Biochemist: The target is an HTH GntR-type domain-containing protein from Actinomycetes: MIDHEGPTPLYVQVADAVAARINTGELLPNRPIPSENQLVQEYGVARGTARKAIQLLRERGLVITVVGRGTYVAASTDGQAPAH

The starting antibody Fv, numbered sequentially along each chain, is: VH: EVQLLESGGGLVQPGGSLRLSCAASGFTISKVSMSWVRQAPGKGLEWVSSISGKGGSNYYADSVKGRFTISRDNSKNTLYLQMNSLRAEDTAVYYCARLNVTAVTTVSKEPVWGQGTTVTVSS VL: QAVLTQPASLSASPGASASLTCTLRSGINVGIMDIYWYQQKPGSPPQYLLRYMSDLMKQQGSGVPSRFSGSKDASANAGILLISGLQSEDEADYYCMIFRNLSNVFGGGTKLTVL

A model of the two together, with the target as the first chain:
């Protein structure tokens, strides 16, 4: 839940929310995360805030950006996919 | 009260196999990332493997890739570690843990550790 | 090139303070990492103490005394666990941890002796 009135920077809160969705398995390796525009709509934040959130996720090694395609959850292990 | 209880440790020969179990209570493992962390005698903590929530993904340390498989049974609220091709350096206490590592402000369940189960790989 | 480096040992007197460092490898900025701290006593599993990102983004573990606190030293690229008012029961091994590249990374641990 995003706290727009609290002291914690909004971009950190958005990054946390996306990271939590990776941990719950909602967002899967090699699959897209919400775009900047989708993060703006979903969390009610400015576009610059959504951009900073994605930057933070990249700096932590949780996502990768593919030019022309979007931002994806990183695959940091042997690439073994869930059995589906 | 949140609890994690490991079982399945024991003595096994090099090249052998062993399956560890971790029964969770007080929370639902399918909704969080779960991890195995090991500690060799007199040594520090070493992350081994993690599995994300339902429909998620498995992650492994380089030292165990291809030999260990993390899994869970959500109906039993139980985490597993299948260990194959065991080596002497796999000798350790194996902890089940909910490490729940996100940035700080929106997901705040604190980490929880089990009591550990001992695996000894010796000829 | 260890990702996290902790001194192997540290000694301090009862009632004093101990400052335990967790230094991140060059190329990983401590300022953007959430630093987790764990205490482990002999024969027991690790126990969560706290996590620290900033003074506004931190969490104390349940039942952990307020004399345990986290901070960062940006110039040293390090997380810091401060234990003030040291008591004999604080003698333990202390580990830092970060979540990076979808994996958990532990420091080597510091053995704190209270003499």
């Amino acid at each position: 839940m995003i706290d727009h009135e609290g002291p914690t920077p909004l971009y950190v809160q958005v990054a946390d929310a996306v990271a939590a969705r990776i941990n719950t398995g909602e967002l899967l390796p090699n699959r897209p995360i919400p775009s900047e525009n989708q993060l703006v709509q979903e969390y009610g934040v400015a576009r610059g805030t959504a951009r900073k959130a994605i930057q933070l996720l990249r700096e932590r090694g949780l996502v990768i950006t593919v030019v022309g395609r979007g931002t994806y959850v990183a695959a940091s292990t042997d690439g073994q996919a869930p059995a589906h | 009260e949140v609890q994690l209880l490991e079982s399945g440790g024991g003595l096994v020969q090099p090249g052998g196999s062993l399956r560890l179990s971790c029964a969770a209570s007080g929370f639902t493992i399918s909704k969080v990332s779960m991890s195995w962390v090991r500690q060799a005698p007199g040594k520090g903590l070493e992350w081994v493997s993690s599995i994300s929530g339902k429909g998620g993904s498995n992650y492994y340390a380089d030292s165990v890739k291809g030999r260990f498989t993390i899994s869970r049974d959500n109906s039993k609220n139980t985490l597993y570690l299948q260990m194959n091709s065991l080596r002497a350096e796999d000798t350790a206490v194996y902890y089940c843990a909910r490490l729940n590592v996100t940035a700080v402000t929106t997901v705040s369940k604190e980490p929880v550790w089990g009591q550990g189960t001992t695996v000894t790989v010796s000829s | 090139q260890a990702v996290l480096t902790q001194p192997a040992s540290l000694s301090a007197s009862p009632g004093a303070s101990a400052s335990l460092t967790c230094t991140l490898r060059s190329g990983i900025n401590v300022g953007i990492m959430d630093i987790y701290w764990y205490q482990q006593k002999p024969g027991s599993p690790p126990q969560y103490l706290l996590r620290y990102m900033s003074d506004l983004m931190k969490q104390q573990g349940s039942g952990v005394p307020s004399r345990f606190s986290g901070s960062k030293d940006a110039s040293a690229n390090a997380g810091i666990l401060l234990i003030s008012g040291l008591q004999s029961e604080d003698e333990a091994d202390y580990y830092c941890m970060i979540f990076r590249n979808l994996s958990n990374v532990f420091g080597g641990g510091t053995k704190l002796t209270v003499l």

What is the site like?

Structural biologist: It is largely helical. The heavy chain meets target Asp16, Asn23 and the following loop, while the light chain covers target Val12, Arg60 and Leu62. All structures and binding effects here are computed, not measured.

Biochemist: In which direction does light-chain Leu102→Val push binding?

Structural biologist: Downward, in the prediction. This CDR-L3 leucine rests against target Leu62 and Ala74. Valine only grazes them, so it is probably too short for this hydrophobic patch.

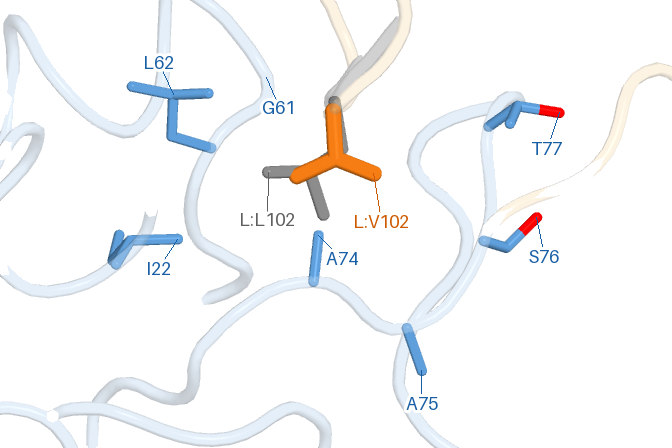
Light-chain Leu102→Val near target Leu62 and Ala74, with the old side chain gray, the new orange and target residues blue. The close-ups each come from a single predicted structure, whose polar contacts are dashed; some don't hold up in repeat predictions, and the text doesn't count them.

Biochemist: Would heavy-chain Thr105→Phe/light-chain Met53→Glu strengthen the grip?

Structural biologist: No, the predicted grip weakens greatly. In CDR-H3, Thr105 contacts target Thr8 and Gln13, and its backbone hydrogen-bonds to target Asp16. Met53 in CDR-L2 skims target Arg60. The candidate cannot be placed reliably, so neither bulk nor charge can be singled out.

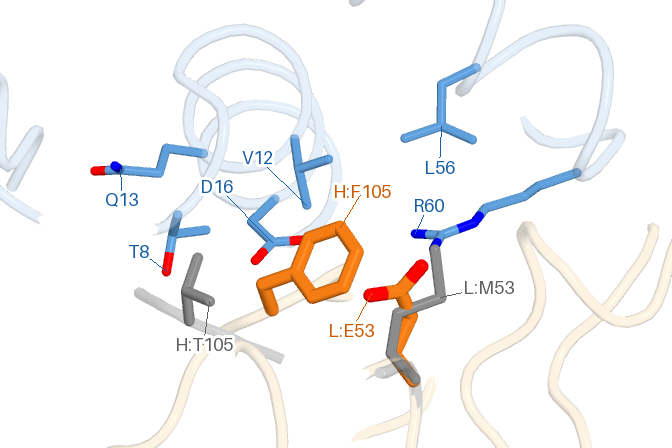
Heavy-chain Thr105→Phe/light-chain Met53→Glu overlaid on the parent pose, near target Gln13, Asp16 and Arg60.

Biochemist: Would heavy-chain Val107→Ser count as affinity-maturing?

Structural biologist: Yes, predicted affinity rises, and this becomes the parent sequence. Neither CDR-H3 residue touches the target steadily. Heavy-chain Tyr59 gains a contact with target Ser76, but the contacts offer no direct explanation.

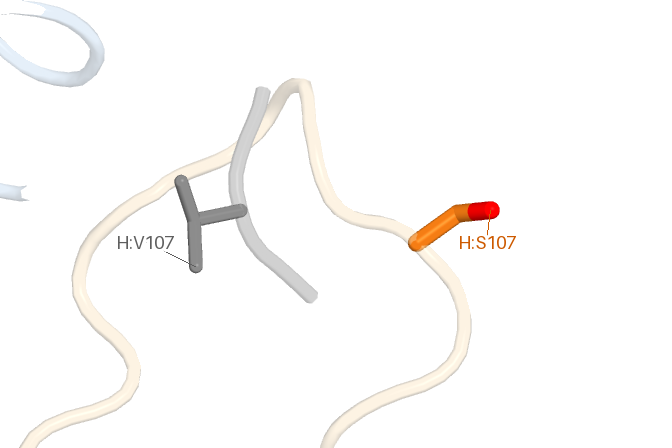
Heavy-chain Val107→Ser, with the old binder overlaid on the new pose and no target residue close enough to draw.

Biochemist: Is heavy-chain Ala103→Val/light-chain Ile32→Asp bad news for binding?

Structural biologist: Yes, very bad news, as modelled. Ala103 in CDR-H3 brushes target Asp16. Ile32 in CDR-L1 lies against target Leu56 and Glu59, its backbone hydrogen-bonded to target Arg60. Crowding or added charge could be responsible, but no trustworthy pose emerges.

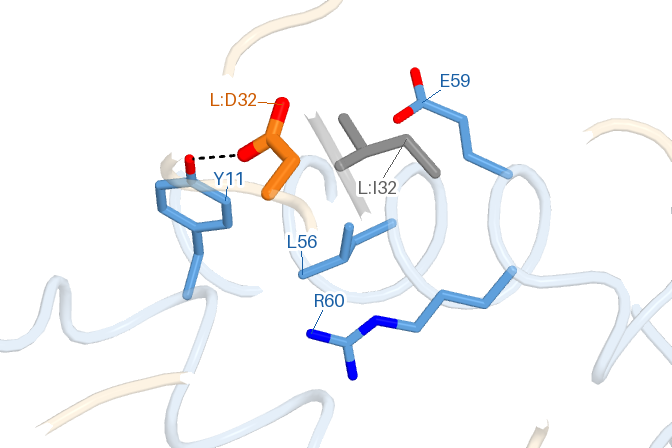
Light-chain Ile32→Asp near target Tyr11, Leu56, Glu59 and Arg60.

Biochemist: Does light-chain Phe99→Trp/Leu102→Met impair binding?

Structural biologist: No, computed binding improves greatly, and both CDR-L3 changes enter the parent sequence. Phe99 contacts target Leu62, whereas the larger tryptophan also reaches target Ala19 and Asn23. Met102 keeps target Leu62 but gives up Ala74. Heavy-chain Trp47 now meets target Thr77, and heavy-chain Tyr59 touches target Ala75 and hydrogen-bonds to the target's Ala74 backbone. The broader ring plausibly helps, though the gain belongs to the pair.

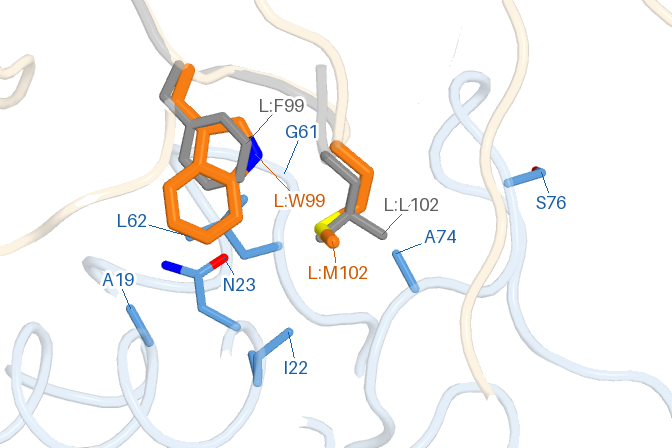
Light-chain Phe99→Trp/Leu102→Met near target Ala19, Asn23 and Leu62.

Biochemist: Predict how heavy-chain Asn100→Leu/light-chain Met102→Lys shifts affinity.

Structural biologist: Downward; expected affinity drops sharply. The backbone of Asn100 in CDR-H3 hydrogen-bonds to target Asn23, and light-chain Met102 covers target Leu62. Lysine's charge may suit that greasy surface poorly, but the candidate has no dependable pose, and either change could matter.

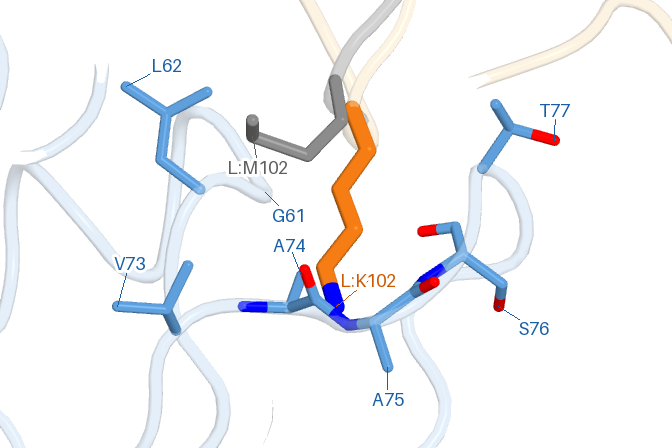
Light-chain Met102→Lys overlaid on the parent pose, near target Leu62 and Ala74.

Biochemist: Which way does heavy-chain Gly53→Arg/Ser57→Asp push binding?

Structural biologist: Far downward, by prediction. In CDR-H2, Gly53 makes a backbone-to-backbone hydrogen bond with target Asn23, and Ser57 sits against target Pro29. So close an approach may leave little room for bulk or charge, although the new arrangement is uncertain.

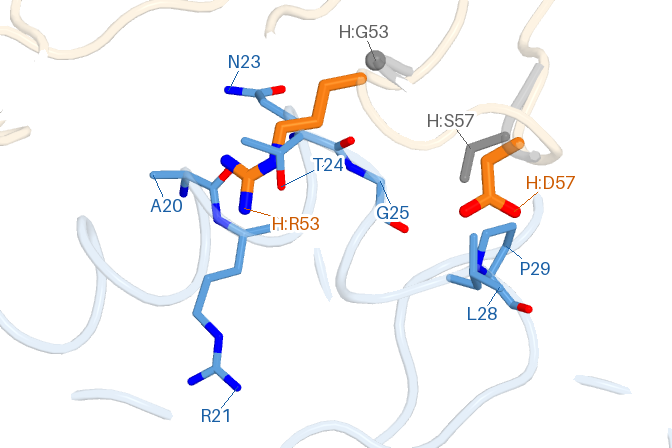
Heavy-chain Gly53→Arg/Ser57→Asp overlaid on the parent pose, near target Asn23 and Pro29.

Biochemist: Would heavy-chain Tyr59→Trp/Thr102→Val tighten the grip?

Structural biologist: No, modelled binding stays roughly level, so the parent sequence stands. In CDR-H3, Val102 settles against target Asp16, Ala19 and Ala20, where threonine makes only glancing contacts. In CDR-H2, Trp59 keeps target Ser76 but loses Ala75 and the hydrogen bond to Ala74. Gains and losses may cancel.

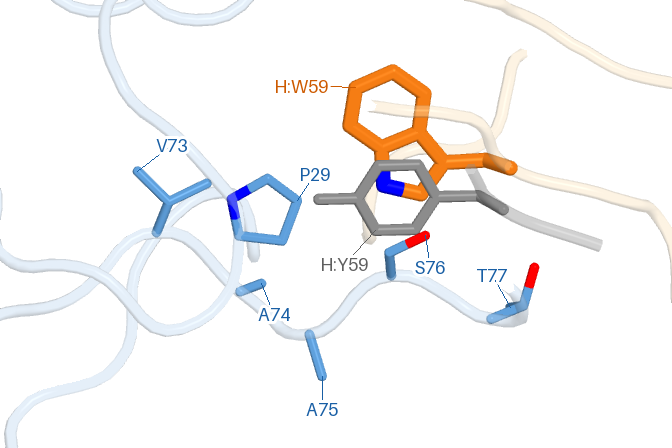
Heavy-chain Tyr59→Trp near target Ala74, Ala75 and Ser76.

Biochemist: Is light-chain Trp99→Leu an affinity-maturing change?

Structural biologist: No, it erodes predicted affinity. Leucine loses the ring's contacts with target Ala19, Asn23 and Leu62 and merely brushes Arg60. Heavy-chain Asn100 also loses its bond to target Asn23, although heavy-chain Ser33 gains one. This suggests the site favors a large aromatic side chain.

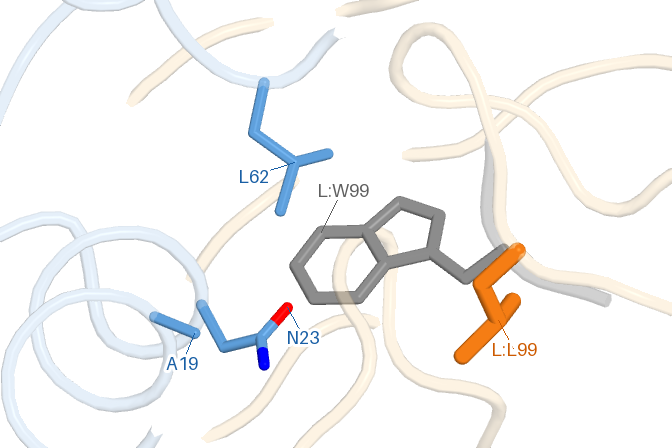
Light-chain Trp99→Leu near target Ala19, Asn23 and Leu62.

Biochemist: Is heavy-chain Ser52→Arg bad news?

Structural biologist: Yes, computed binding weakens. Both residues at this CDR-H2 position only skim target Ile22 and Asn23. With arginine, heavy-chain Lys54 loses its backbone bond to target Thr24, and heavy-chain Val104 its contact with target Asp16, perhaps because the loops shift.

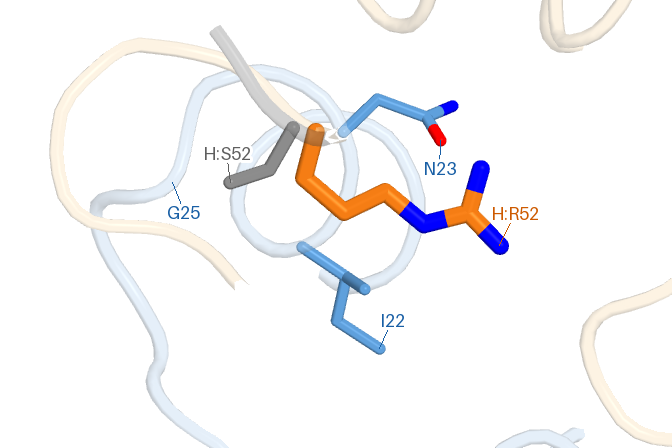
Heavy-chain Ser52→Arg near target Ile22, Asn23 and Gly25.

Biochemist: Does heavy-chain Ser33→Leu/light-chain Arg100→Asp impair binding?

Structural biologist: Yes, severely, in the prediction. Ser33 in CDR-H1 nestles against target Asn23 with a hydrogen bond between backbones, while Arg100 in CDR-L3 grazes target Arg60. Leucine might crowd the contact, or the charge reversal might unsettle its loop; no reliable pose distinguishes these.

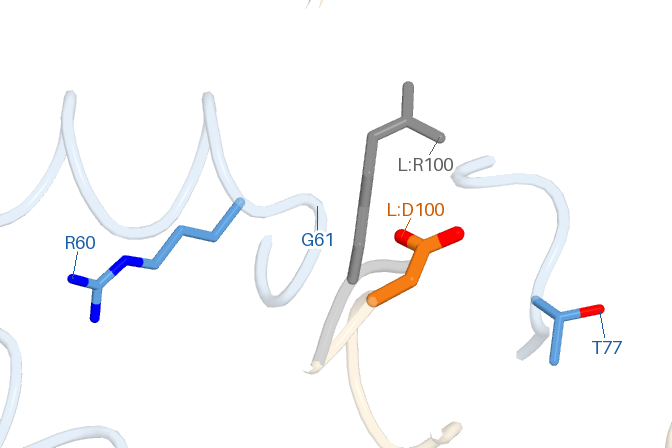
Light-chain Arg100→Asp overlaid on the parent pose, near target Arg60, Gly61 and Thr77.

Biochemist: Predict the shift with heavy-chain Asn100→Gly/light-chain Trp99→Leu.

Structural biologist: Steeply downward in expected affinity. The tryptophan's contacts vanish again, and Gly100 has no lasting contact with target Asn23. The loss exceeds that of light-chain Trp99→Leu alone, so glycine appears to add a cost, possibly by loosening CDR-H3.

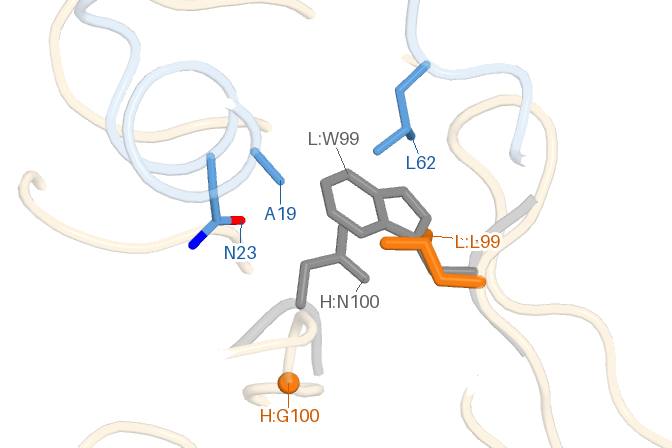
Heavy-chain Asn100→Gly/light-chain Trp99→Leu near target Ala19, Asn23 and Leu62.

Biochemist: In which direction does heavy-chain Ser52→Tyr push binding?

Structural biologist: Nowhere much; predicted binding stays put, as does the parent sequence. The ring leans on target Ile22, and heavy-chain Thr102 gains target Ala19 and Ala20, but heavy-chain Val104 loses target Gln13. Size alone therefore seems not to explain arginine's result here.

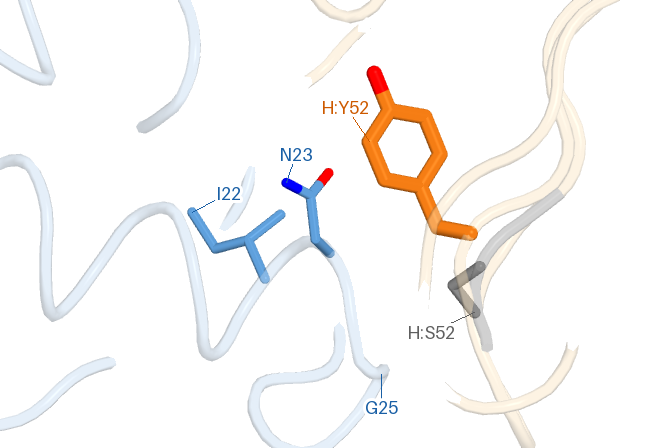
Heavy-chain Ser52→Tyr near target Ile22, Asn23 and Gly25.

Biochemist: Would heavy-chain Gly56→His/light-chain Ile32→Asp strengthen the grip?

Structural biologist: Yes, modelled binding strengthens, and both join the parent sequence. His56 in CDR-H2, like glycine, hardly reaches target Leu28. Light-chain Asp32 retains isoleucine's contacts, despite sitting near the like-charged target Glu59. Heavy-chain Gly53 gains a backbone bond to target Thr24, and light-chain Met53 meets target Val12, so the benefit may be indirect. The earlier loss with this aspartate may thus reflect heavy-chain Ala103→Val, though the backgrounds differ.

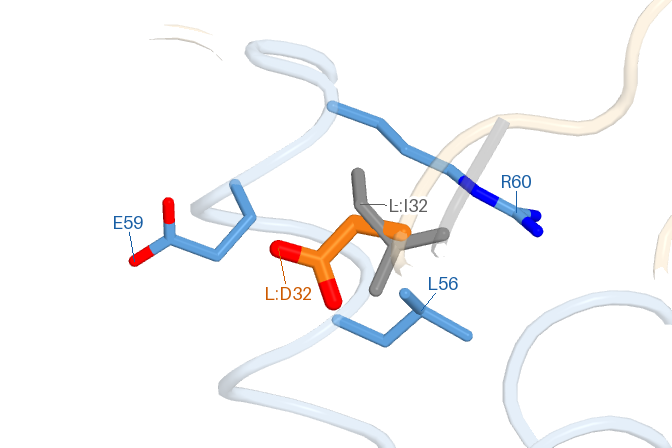
Light-chain Ile32→Asp near target Leu56, Glu59 and Arg60.

Biochemist: Would heavy-chain Val104→Ile/light-chain Asp34→Tyr mature affinity?

Structural biologist: No, computed affinity stays about flat, and neither is kept. Asp34 in CDR-L1 only brushes target Arg60, whereas tyrosine lies against it and hydrogen-bonds to target Asp16. In CDR-H3, however, Ile104 loses valine's contacts with target Gln13 and Asp16, possibly offsetting that.

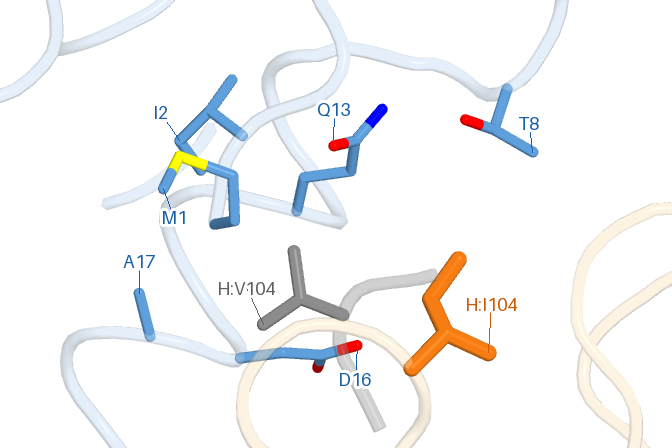
Heavy-chain Val104→Ile near target Gln13 and Asp16.

Biochemist: Which candidate is best overall?

Structural biologist: The one carrying heavy-chain Gly56→His/Val107→Ser and light-chain Ile32→Asp/Phe99→Trp/Leu102→Met. It has a confidently modelled interface and is predicted to bind far better than the start: VH: EVQLLESGGGLVQPGGSLRLSCAASGFTISKVSMSWVRQAPGKGLEWVSSISGKGHSNYYADSVKGRFTISRDNSKNTLYLQMNSLRAEDTAVYYCARLNVTAVTTSSKEPVWGQGTTVTVSS VL: QAVLTQPASLSASPGASASLTCTLRSGINVGDMDIYWYQQKPGSPPQYLLRYMSDLMKQQGSGVPSRFSGSKDASANAGILLISGLQSEDEADYYCMIWRNMSNVFGGGTKLTVL

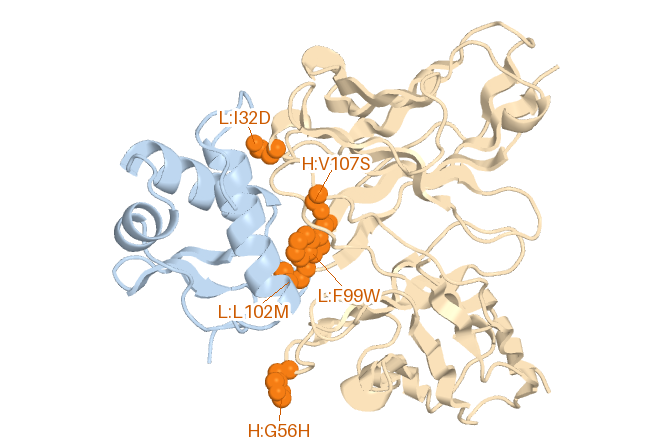
The final complex, with the target pale blue, the binder pale orange and side chains differing from the start as orange spheres.

Biochemist: What does this target want from a binder?

Structural biologist: The predictions favor a broad aromatic at light-chain 99, spanning target Ala19, Asn23 and Leu62, and a long hydrophobic residue, leucine or methionine, at light-chain 102. They favor keeping heavy-chain Ser33, Gly53 and Asn100 around target Asn23, where compact residues and backbone hydrogen bonds allow a close fit. Heavy-chain Tyr59 bonds to target Ala74, and the backbone of light-chain 32 holds target Arg60 with either isoleucine or aspartate.

They disfavor shrinking light-chain 99 or 102, arginine at heavy-chain 52 and probably glycine at heavy-chain 100. Added bulk or charge at close contacts also looks risky, though that evidence comes from paired changes with uncertain poses.